# Mutating a minibinder against bacterial dihydrofolate reductase

The target was a bacterial dihydrofolate reductase.

Target sequence: MKISIIVAMSNNSVIGFKNGLPWYLSEDLKNFKKTTLNHTVIMGRKTFDSIGKPLKDRKNIVITRNTSLRISGVVVVNSLSEAISMVKIPNEIFIIGGEQIYKSALPLATNLYITRVDGDFDGDAFFPHYDQNEWKEVGREDLISEKKIKFSFLKYERK

Starting binder sequence: MEEVLFENEELRVTLRDGKIFAKLDGEDLEPDKPEKYDPKSNIVEVDFVSKDGSKLAQVVVDLDDNIWYVSYKYPEQ

Backbone model:
Amino acid sequence: MKISIIVAMSNNSVIGFKNGLPWYLSEDLKNFKKTTLNHTVIMGRKTFDSIGKPLKDRKNIVITRNTSLRISGVVVVNSLSEAISMVKIPNEIFIIGGEQIYKSALPLATNLYITRVDGDFDGDAFFPHYDQNEWKEVGREDLISEKKIKFSFLKYERK
Amino acid sequence: MEEVLFENEELRVTLRDGKIFAKLDGEDLEPDKPEKYDPKSNIVEVDFVSKDGSKLAQVVVDLDDNIWYVSYKYPEQ
Repeated sequence: MKISIIVAMSNNSVIGFKNGLPWYLSEDLKNFKKTTLNHTVIMGRKTFDSIGKPLKDRKNIVITRNTSLRISGVVVVNSLSEAISMVKIPNEIFIIGGEQIYKSALPLATNLYITRVDGDFDGDAFFPHYDQNEWKEVGREDLISEKKIKFSFLKYERK
Repeated sequence: MEEVLFENEELRVTLRDGKIFAKLDGEDLEPDKPEKYDPKSNIVEVDFVSKDGSKLAQVVVDLDDNIWYVSYKYPEQ
């Protein structure tokens, strides 16, 4: 089973600022949708609240300590391990955030889908540190957005 | 009907009658250009500016998933 993290981050590992992003990159939104469509997505409660409804054409799993929570169209669990246990093999699951969920997922992840936005930005949420020597780059596209932002779609597999 | 797509302490983005609206620091912003709509992906893109040009908000919304990327800043350079 592939346990994949999908994330967009700056050179200084920013993944969020004031409930938004300090960059504009519509190409990343399109890539996110294309990559995750028809797969299971796993997220924390804050990320779900930001989206406001289940992602269409994906199985949505939300991790929260509030075990009495019921959300139509969403599977609610209390841990990442519980979320993973609900997915049949062979499948690919996507961890889509936020910061605390990424920290919990990183030791278990087999794949990373990273959109690297070129530059350093102010932020209040960050992707956790990881040992680059544990990961093999298996895909790379270096691009320039319509608004002249340099960015890359990177794919890594755990060695 | 008006649907709130994004809201924090500074910026509010809404959808009404198929059009995107933005309010930043209590000021209604105006589109700099007509919004771009991609019917293949169902994604809308709009750049907003304040009346005096001092504030910018850039909005992209996936209308299927209600996922948005919003960036805003004041011109400093």

Every structure and every change in binding described here came from computational prediction, and none was measured.

## 1. Y69→R

The first mutation, Y69→R in the binder's seventh strand, was expected to leave affinity about the same. It exchanged an aromatic ring for a long, positively charged side chain, but neither the starting binder nor the variant could be placed reliably on the target, so there were no contacts to compare. The starting sequence remained the working design.

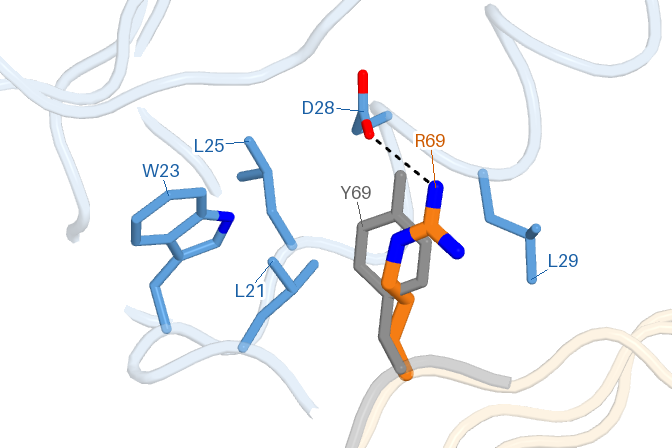
Binder mutation Y69→R is shown with target L21, W23, L25, D28 and L29, with the old side chain in gray, the new one in orange and the target residues in blue. In every panel, a dashed line is a polar contact in that particular model; the text goes by what most predictions agree on, which may be fewer bonds.

## 2. S41→T

In a binder loop, S41→T made no appreciable difference to predicted affinity. Threonine kept the hydroxyl and added a methyl group, a modest change that left the binding position unresolved. The mutation was not kept.

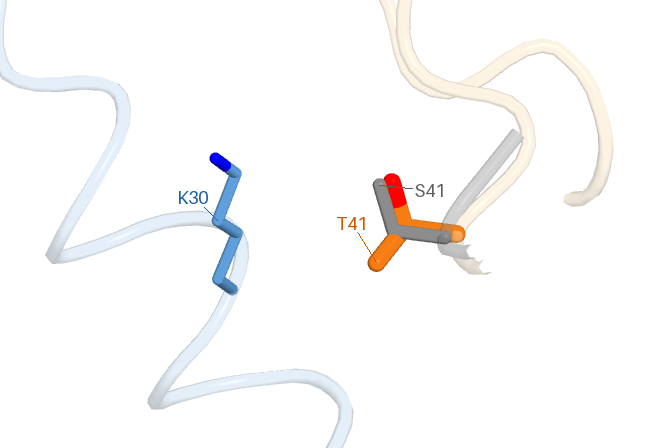
Binder mutation S41→T is shown beside target K30.

## 3. S41→T and V70→I

Combining S41→T with V70→I in strand 7 gave a variant expected to bind about as well as the working design. Each side chain grew by a single carbon without changing its character, and neither acquired a dependable partner on the target. Both mutations were dropped.

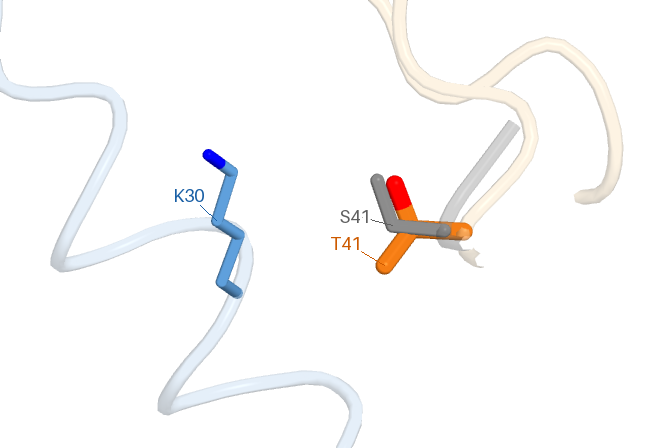
The binder's S41→T mutation appears with target K30.

## 4. D38→R and E45→D

Together, D38→R in strand 4 and E45→D in strand 5 were expected to reduce affinity. The first reversed a charge, and the second drew a carboxylate closer to the backbone. With the docking uncertain before and after, no contact explained the loss, and neither mutation could be singled out. The pair was discarded.

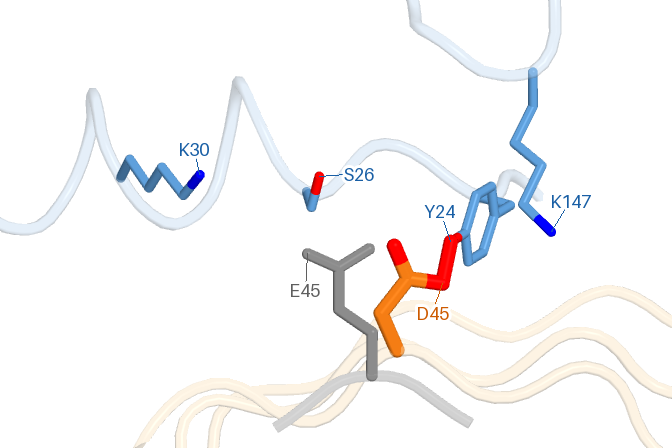
Binder mutation E45→D is drawn with target Y24, S26, K30 and K147.

## 5. V60→F and Y69→R

The variant carrying V60→F in strand 6 along with Y69→R was expected to be a weaker binder. Since Y69→R alone had been neutral, suspicion fell on the bulky phenylalanine, at least in that company. There was no trustworthy arrangement of the complex in which to check for crowding, and the working design stayed as it was.

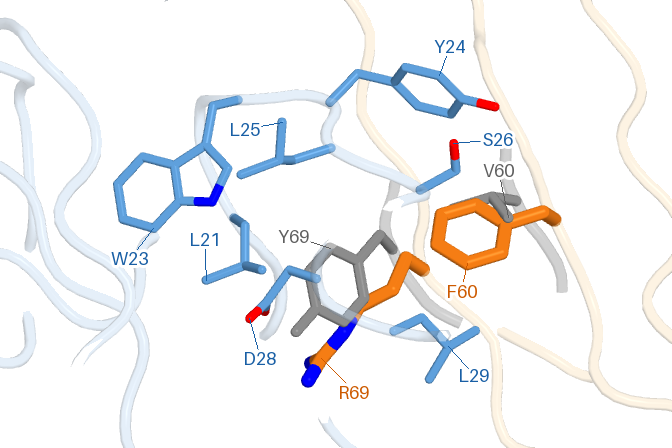
Binder mutations V60→F and Y69→R are shown with target residues including Y24, S26, D28 and L29.

## 6. V59→A and Y69→R

Pairing V59→A in strand 6 with Y69→R left expected affinity essentially unchanged. Alanine removed the branched side chain of a residue well suited to strands, but the binder's position on the target was no clearer than before. Neither mutation was retained.

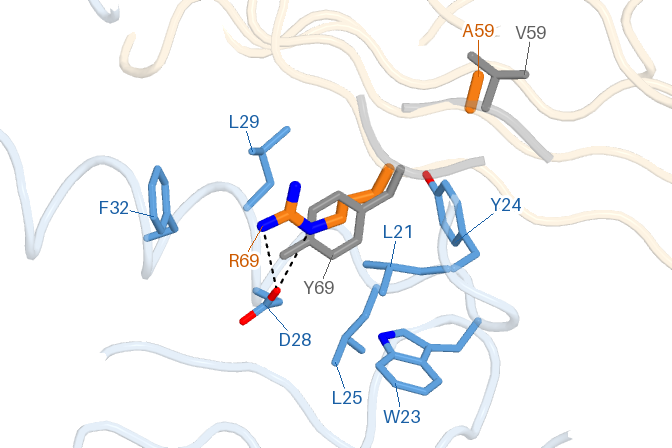
Binder mutations V59→A and Y69→R appear with target residues including W23, Y24, D28 and F32.

## 7. I67→P

I67→P, in strand 7, was expected neither to enhance nor to reduce affinity. The proline rested against target L55, whereas the isoleucine had had no reliably defined partner. A proline ring can make a reasonable nonpolar contact with leucine, but it also removes a backbone hydrogen-bond donor, which may have offset any benefit in a strand. The variant was set aside.

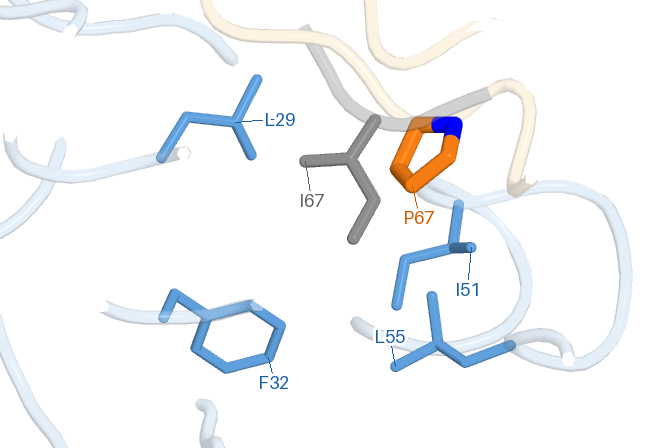
Binder mutation I67→P is shown with target L29, F32, I51 and L55.

## 8. S41→W and V60→Y

With S41→W in the loop and V60→Y in strand 6, predicted binding stayed near that of the working design. Large aromatic side chains offer plenty of surface to bury, but they need a matching surface opposite, and neither found a well-defined seat on the target. They were not carried forward.

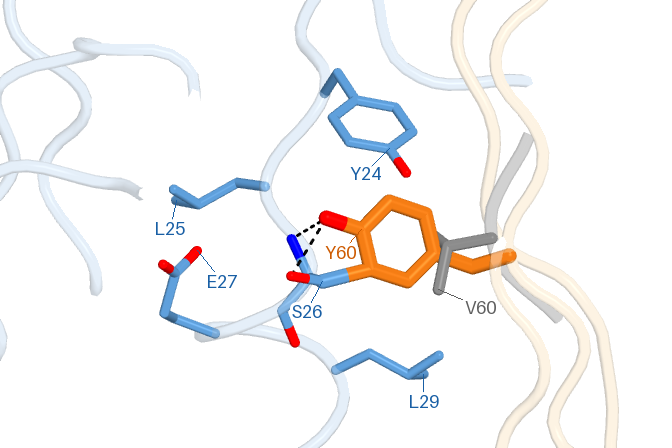
Binder mutation V60→Y is drawn with target Y24, L25, S26, E27 and L29.

## 9. Y69→R and V70→I

The adjacent strand 7 mutations Y69→R and V70→I were expected to have little effect on affinity. Neighboring side chains in a strand generally point to opposite sides, so the pair probably altered both faces of the sheet. The binding orientation remained uncertain, and the working design was unchanged.

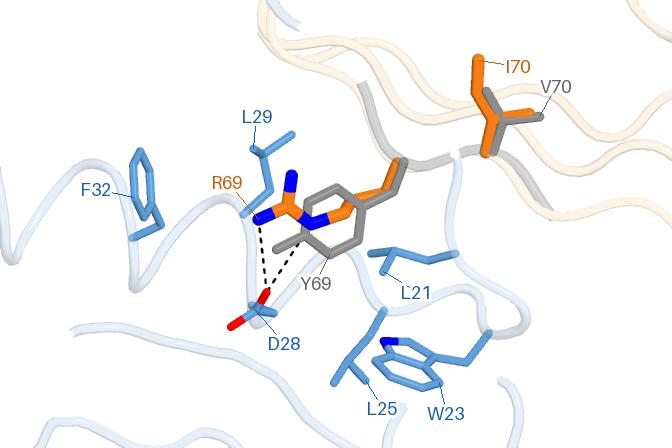
Binder mutations Y69→R and V70→I appear with target L21, W23, L25, D28, L29 and F32.

## 10. D64→W and W68→S

No real change in affinity was predicted for D64→W in a loop together with W68→S in strand 7. The binder gave up an acid for a tryptophan at one site and a tryptophan for a small polar residue at the other. Neither site could be assigned target contacts, and both mutations were left behind.

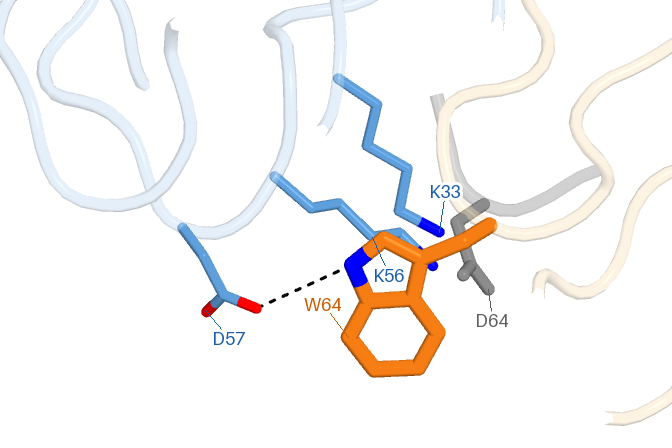
Binder mutation D64→W is shown with target K33, K56 and D57.

## 11. I67→F and S71→V

A variant with I67→F and S71→V, both in strand 7, was expected to be neither a stronger nor a weaker binder. The strand gained an aromatic ring and lost a hydroxyl, yet the added nonpolar surface did not settle the binder onto the target. The starting sequence continued as the working design.

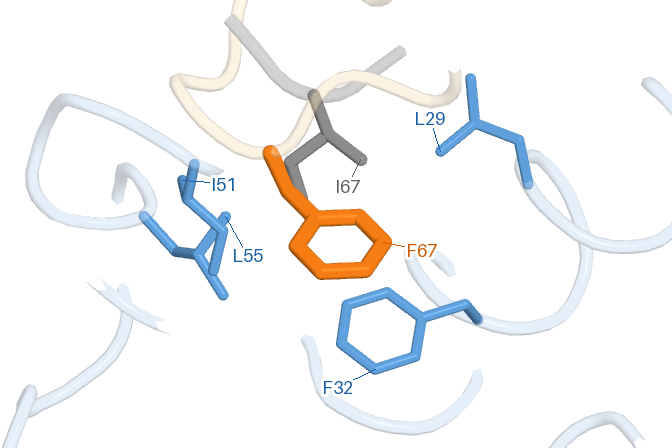
Binder mutation I67→F is drawn with target L29, F32, I51 and L55.

## 12. K36→G and D65→P

Expected affinity held roughly level after K36→G in strand 4 and D65→P in a loop. Each removed a charge, with glycine tending to loosen the backbone and proline to restrict it. The complex was too poorly defined to show what either did at the interface, and neither was adopted.

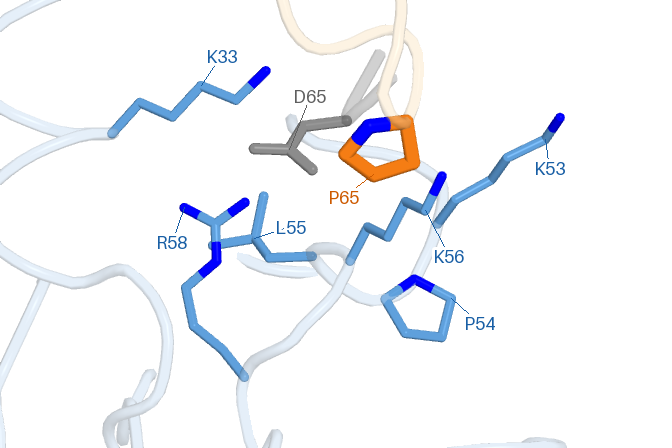
Binder mutation D65→P appears with target K33, K53, P54, L55, K56 and R58.

## 13. Y69→F and Y72→M

Y69→F and Y72→M, both in strand 7, were expected to leave binding much as it was. Binder F69 lay against target L21, D28 and L29, while M72 made no consistent contact; the original tyrosines had not been reliably placed. A phenyl ring suited the two leucines but had no polar group to offer the aspartate, perhaps making it only a partial match. The variant was not kept.

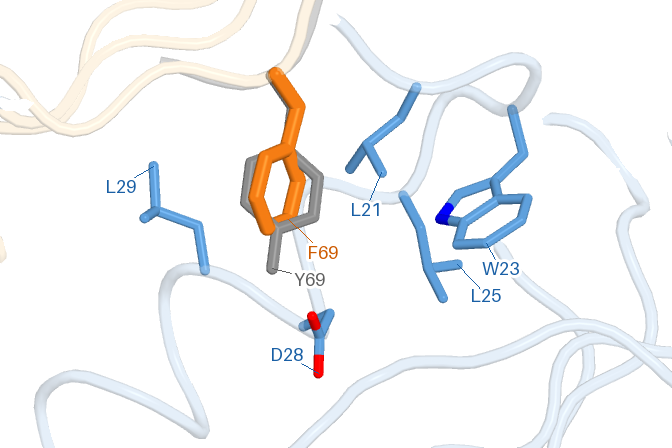
Binder mutation Y69→F is shown with target L21, W23, L25, D28 and L29.

## 14. F6→T and E10→Y

A weaker binder was expected from F6→T in strand 1 combined with E10→Y in a nearby loop. One mutation removed a large hydrophobic ring and the other a negative charge. Either could have mattered, but without a dependable docking geometry the cause stayed open. Both were rejected.

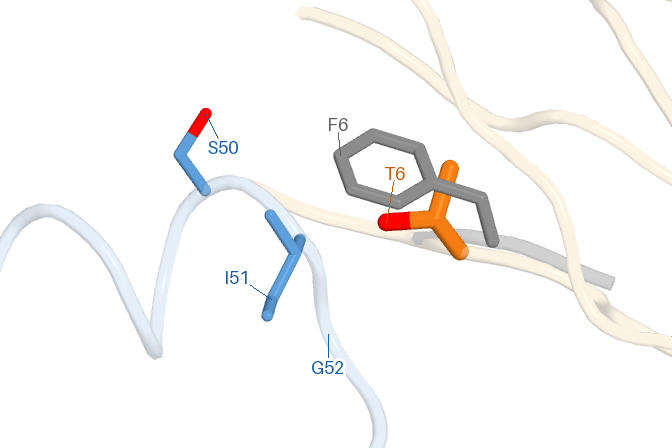
Binder mutation F6→T is shown with target S50, I51 and G52, with the old binder superimposed on the new pose.

## 15. V60→A

On its own, V60→A in strand 6 was expected to enhance affinity greatly. The valine-containing binder had had no settled position, whereas A60 now sat against target Y24 and S26.

The likeliest reading was steric. Valine branches right beside the backbone, and trimming it to a methyl group may have let the sheet approach this stretch of the target closely enough for its other side chains to engage. That fitted the variants with phenylalanine or tyrosine here, neither of which had improved predicted binding, although each had carried a second mutation. The V60→A variant became the working design.

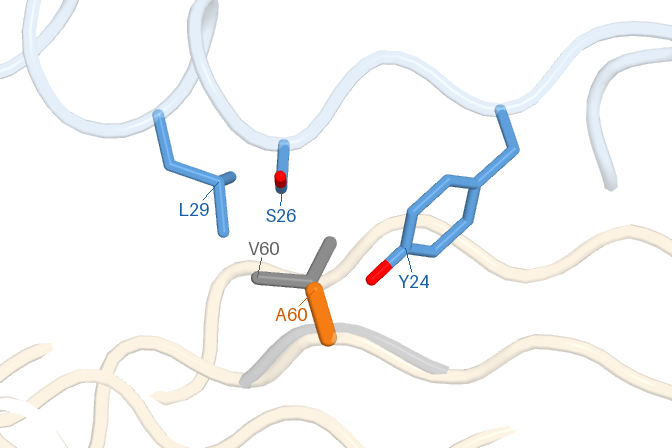
Binder mutation V60→A is drawn with target Y24, S26 and L29.

## 16. Y69→R and V70→I

Added to the working design with A60, Y69→R and V70→I were expected to make a stronger binder. Binder Y69 had touched target L21, W23, Y24, L25, D28 and L29 and had hydrogen-bonded to D28. The arginine packed more narrowly, against L25 and L29, and formed a salt bridge with D28. Binder I70, like the valine before it, only grazed target L21 and W23. Elsewhere, binder D62 came against target L29 and binder S71 against target W23.

Arginine plausibly suited this patch because its aliphatic stem could lie along the leucines while its charged tip met the acid, though a contribution from I70 could not be excluded. The same pair had been neutral in variant 9, which suggested that it paid off only once A60 had seated the binder. Both mutations joined the working design.

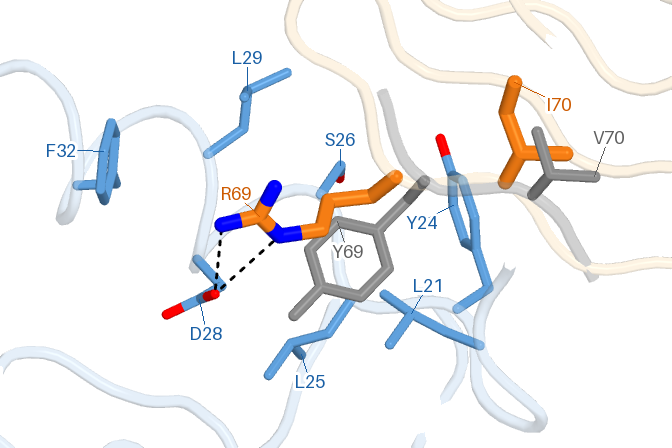
Binder mutations Y69→R and V70→I appear with target residues including L21, L25, D28 and L29.

## 17. Q58→H and S71→I

Q58→H in strand 6 and S71→I in strand 7 were together expected to reduce affinity. The histidine kept the glutamine's contact with target Y24 and added K147, while the isoleucine kept the serine's contacts with target W23 and Y24 and added P22. Binder D64 also gained a salt bridge to target K56, and binder I67 and R69 reached target L55 and L21, respectively.

The losses lay near the binder's N-terminus, where F6 came away from target N19 and G20, and N8 lost its hydrogen bond to the backbone of target K18. The new side chains may have tilted the binder off that target loop, at a cost greater than the added contacts could repay. Neither mutation was tested alone, and neither was kept.

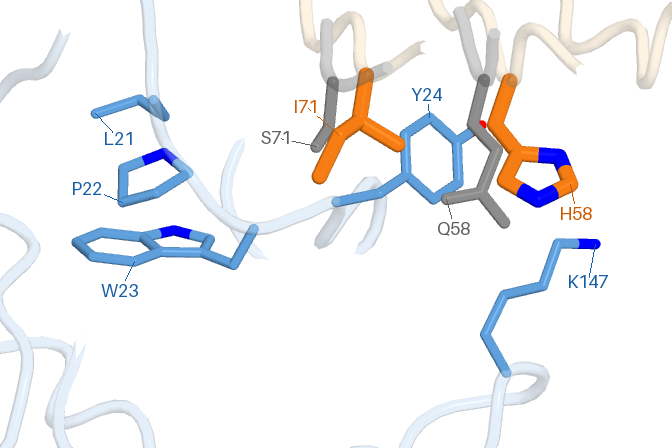
Binder mutations Q58→H and S71→I are shown with target L21, P22, W23, Y24 and K147.

## 18. V59→A and I67→L

Predicted affinity scarcely moved with V59→A in strand 6 and I67→L in strand 7. Binder residue 59 hydrogen-bonded to target Y24 through its backbone, so that interaction survived the shorter side chain. The leucine retained the isoleucine's packing against target L29, F32 and I51 and extended it to L55. Either that addition was worth little, or the loss of the valine cancelled it. The working design did not change.

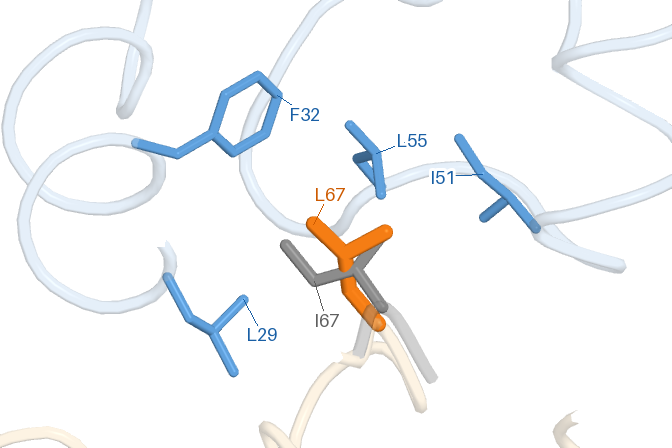
Binder mutation I67→L is drawn with target L29, F32, I51 and L55.

## 19. N66→G and I67→L

The strand 7 pair N66→G and I67→L was expected to enhance affinity. Binder N66 had leaned on target K53, which the glycine only brushed, and L67 again added target L55 to the hydrophobic contacts with L29, F32 and I51. New salt bridges linked binder E3 to target K53 and binder D64 to target K56. In exchange, binder D64 lost a backbone hydrogen bond to target K53, and binder D62 and R69 lost their packing against target L29 and L25, respectively.

Removing the asparagine side chain may have freed K53 to pair with the binder's glutamate, or glycine may have let the neighboring loop adjust. The leucine had reached L55 in variant 18 without a net gain, which hinted at a role for the glycine or the combination, but N66→G was never tested alone. Both mutations were kept.

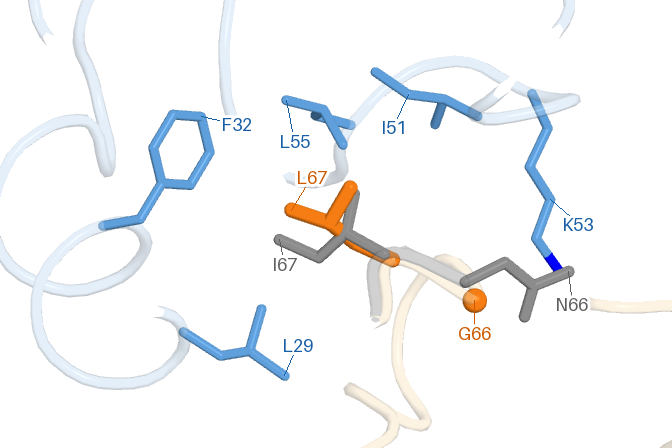
Binder mutations N66→G and I67→L appear with target L29, F32, I51, K53 and L55.

## The final design and what the target favored

Variant 19 was the best design overall. It carried V60→A, N66→G, I67→L, Y69→R and V70→I, had a confidently predicted interface, and was expected to be a far stronger binder than the starting sequence.

Final binder sequence: MEEVLFENEELRVTLRDGKIFAKLDGEDLEPDKPEKYDPKSNIVEVDFVSKDGSKLAQVAVDLDDGLWRISYKYPEQ

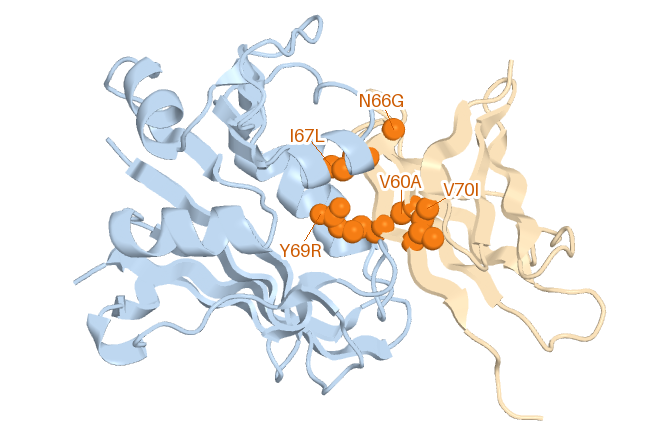
The whole final complex is shown with the target in pale blue, the binder in pale orange and the side chains that differ from the start as orange spheres.

Above all, the predictions favored a small side chain at binder position 60, opposite target Y24 and S26. Around that alanine, binder Q58 and S71 packed against Y24, the backbone of binder V59 hydrogen-bonded to it, and binder E45 hydrogen-bonded to both Y24 and S26. With A60 in place, the favored designs had arginine at position 69, pairing with target D28 and lying against L29, accompanied by an I70 that made little contact. The best also had leucine at 67 on the hydrophobic patch of target L29, F32, I51 and L55, with glycine beside it at 66.

Around this center, the modelled interface matched the target's basic residues with acids. Binder E3 paired with target K53, E10 with K18, D47 with K147, D62 with K33, D64 with K33 and K56, and D65 with R58. Binder K36 supplied the opposite charge for target E146, and binder F6, N8 and W68 held the target loop from K18 to G20. These roles were read from the predicted structure and were not tested one at a time.

The predictions argued against valine or an aromatic ring at binder position 60, and against changes that added packing while releasing the target's K18 to G20 loop, as Q58→H with S71→I did. They also disfavored the pairs D38→R with E45→D and F6→T with E10→Y, both of which altered residues that contacted the target in the final complex. What they favored was a close fit at target Y24 and S26 first, followed by nonpolar side chains on the hydrophobic patch and complementary charges around it.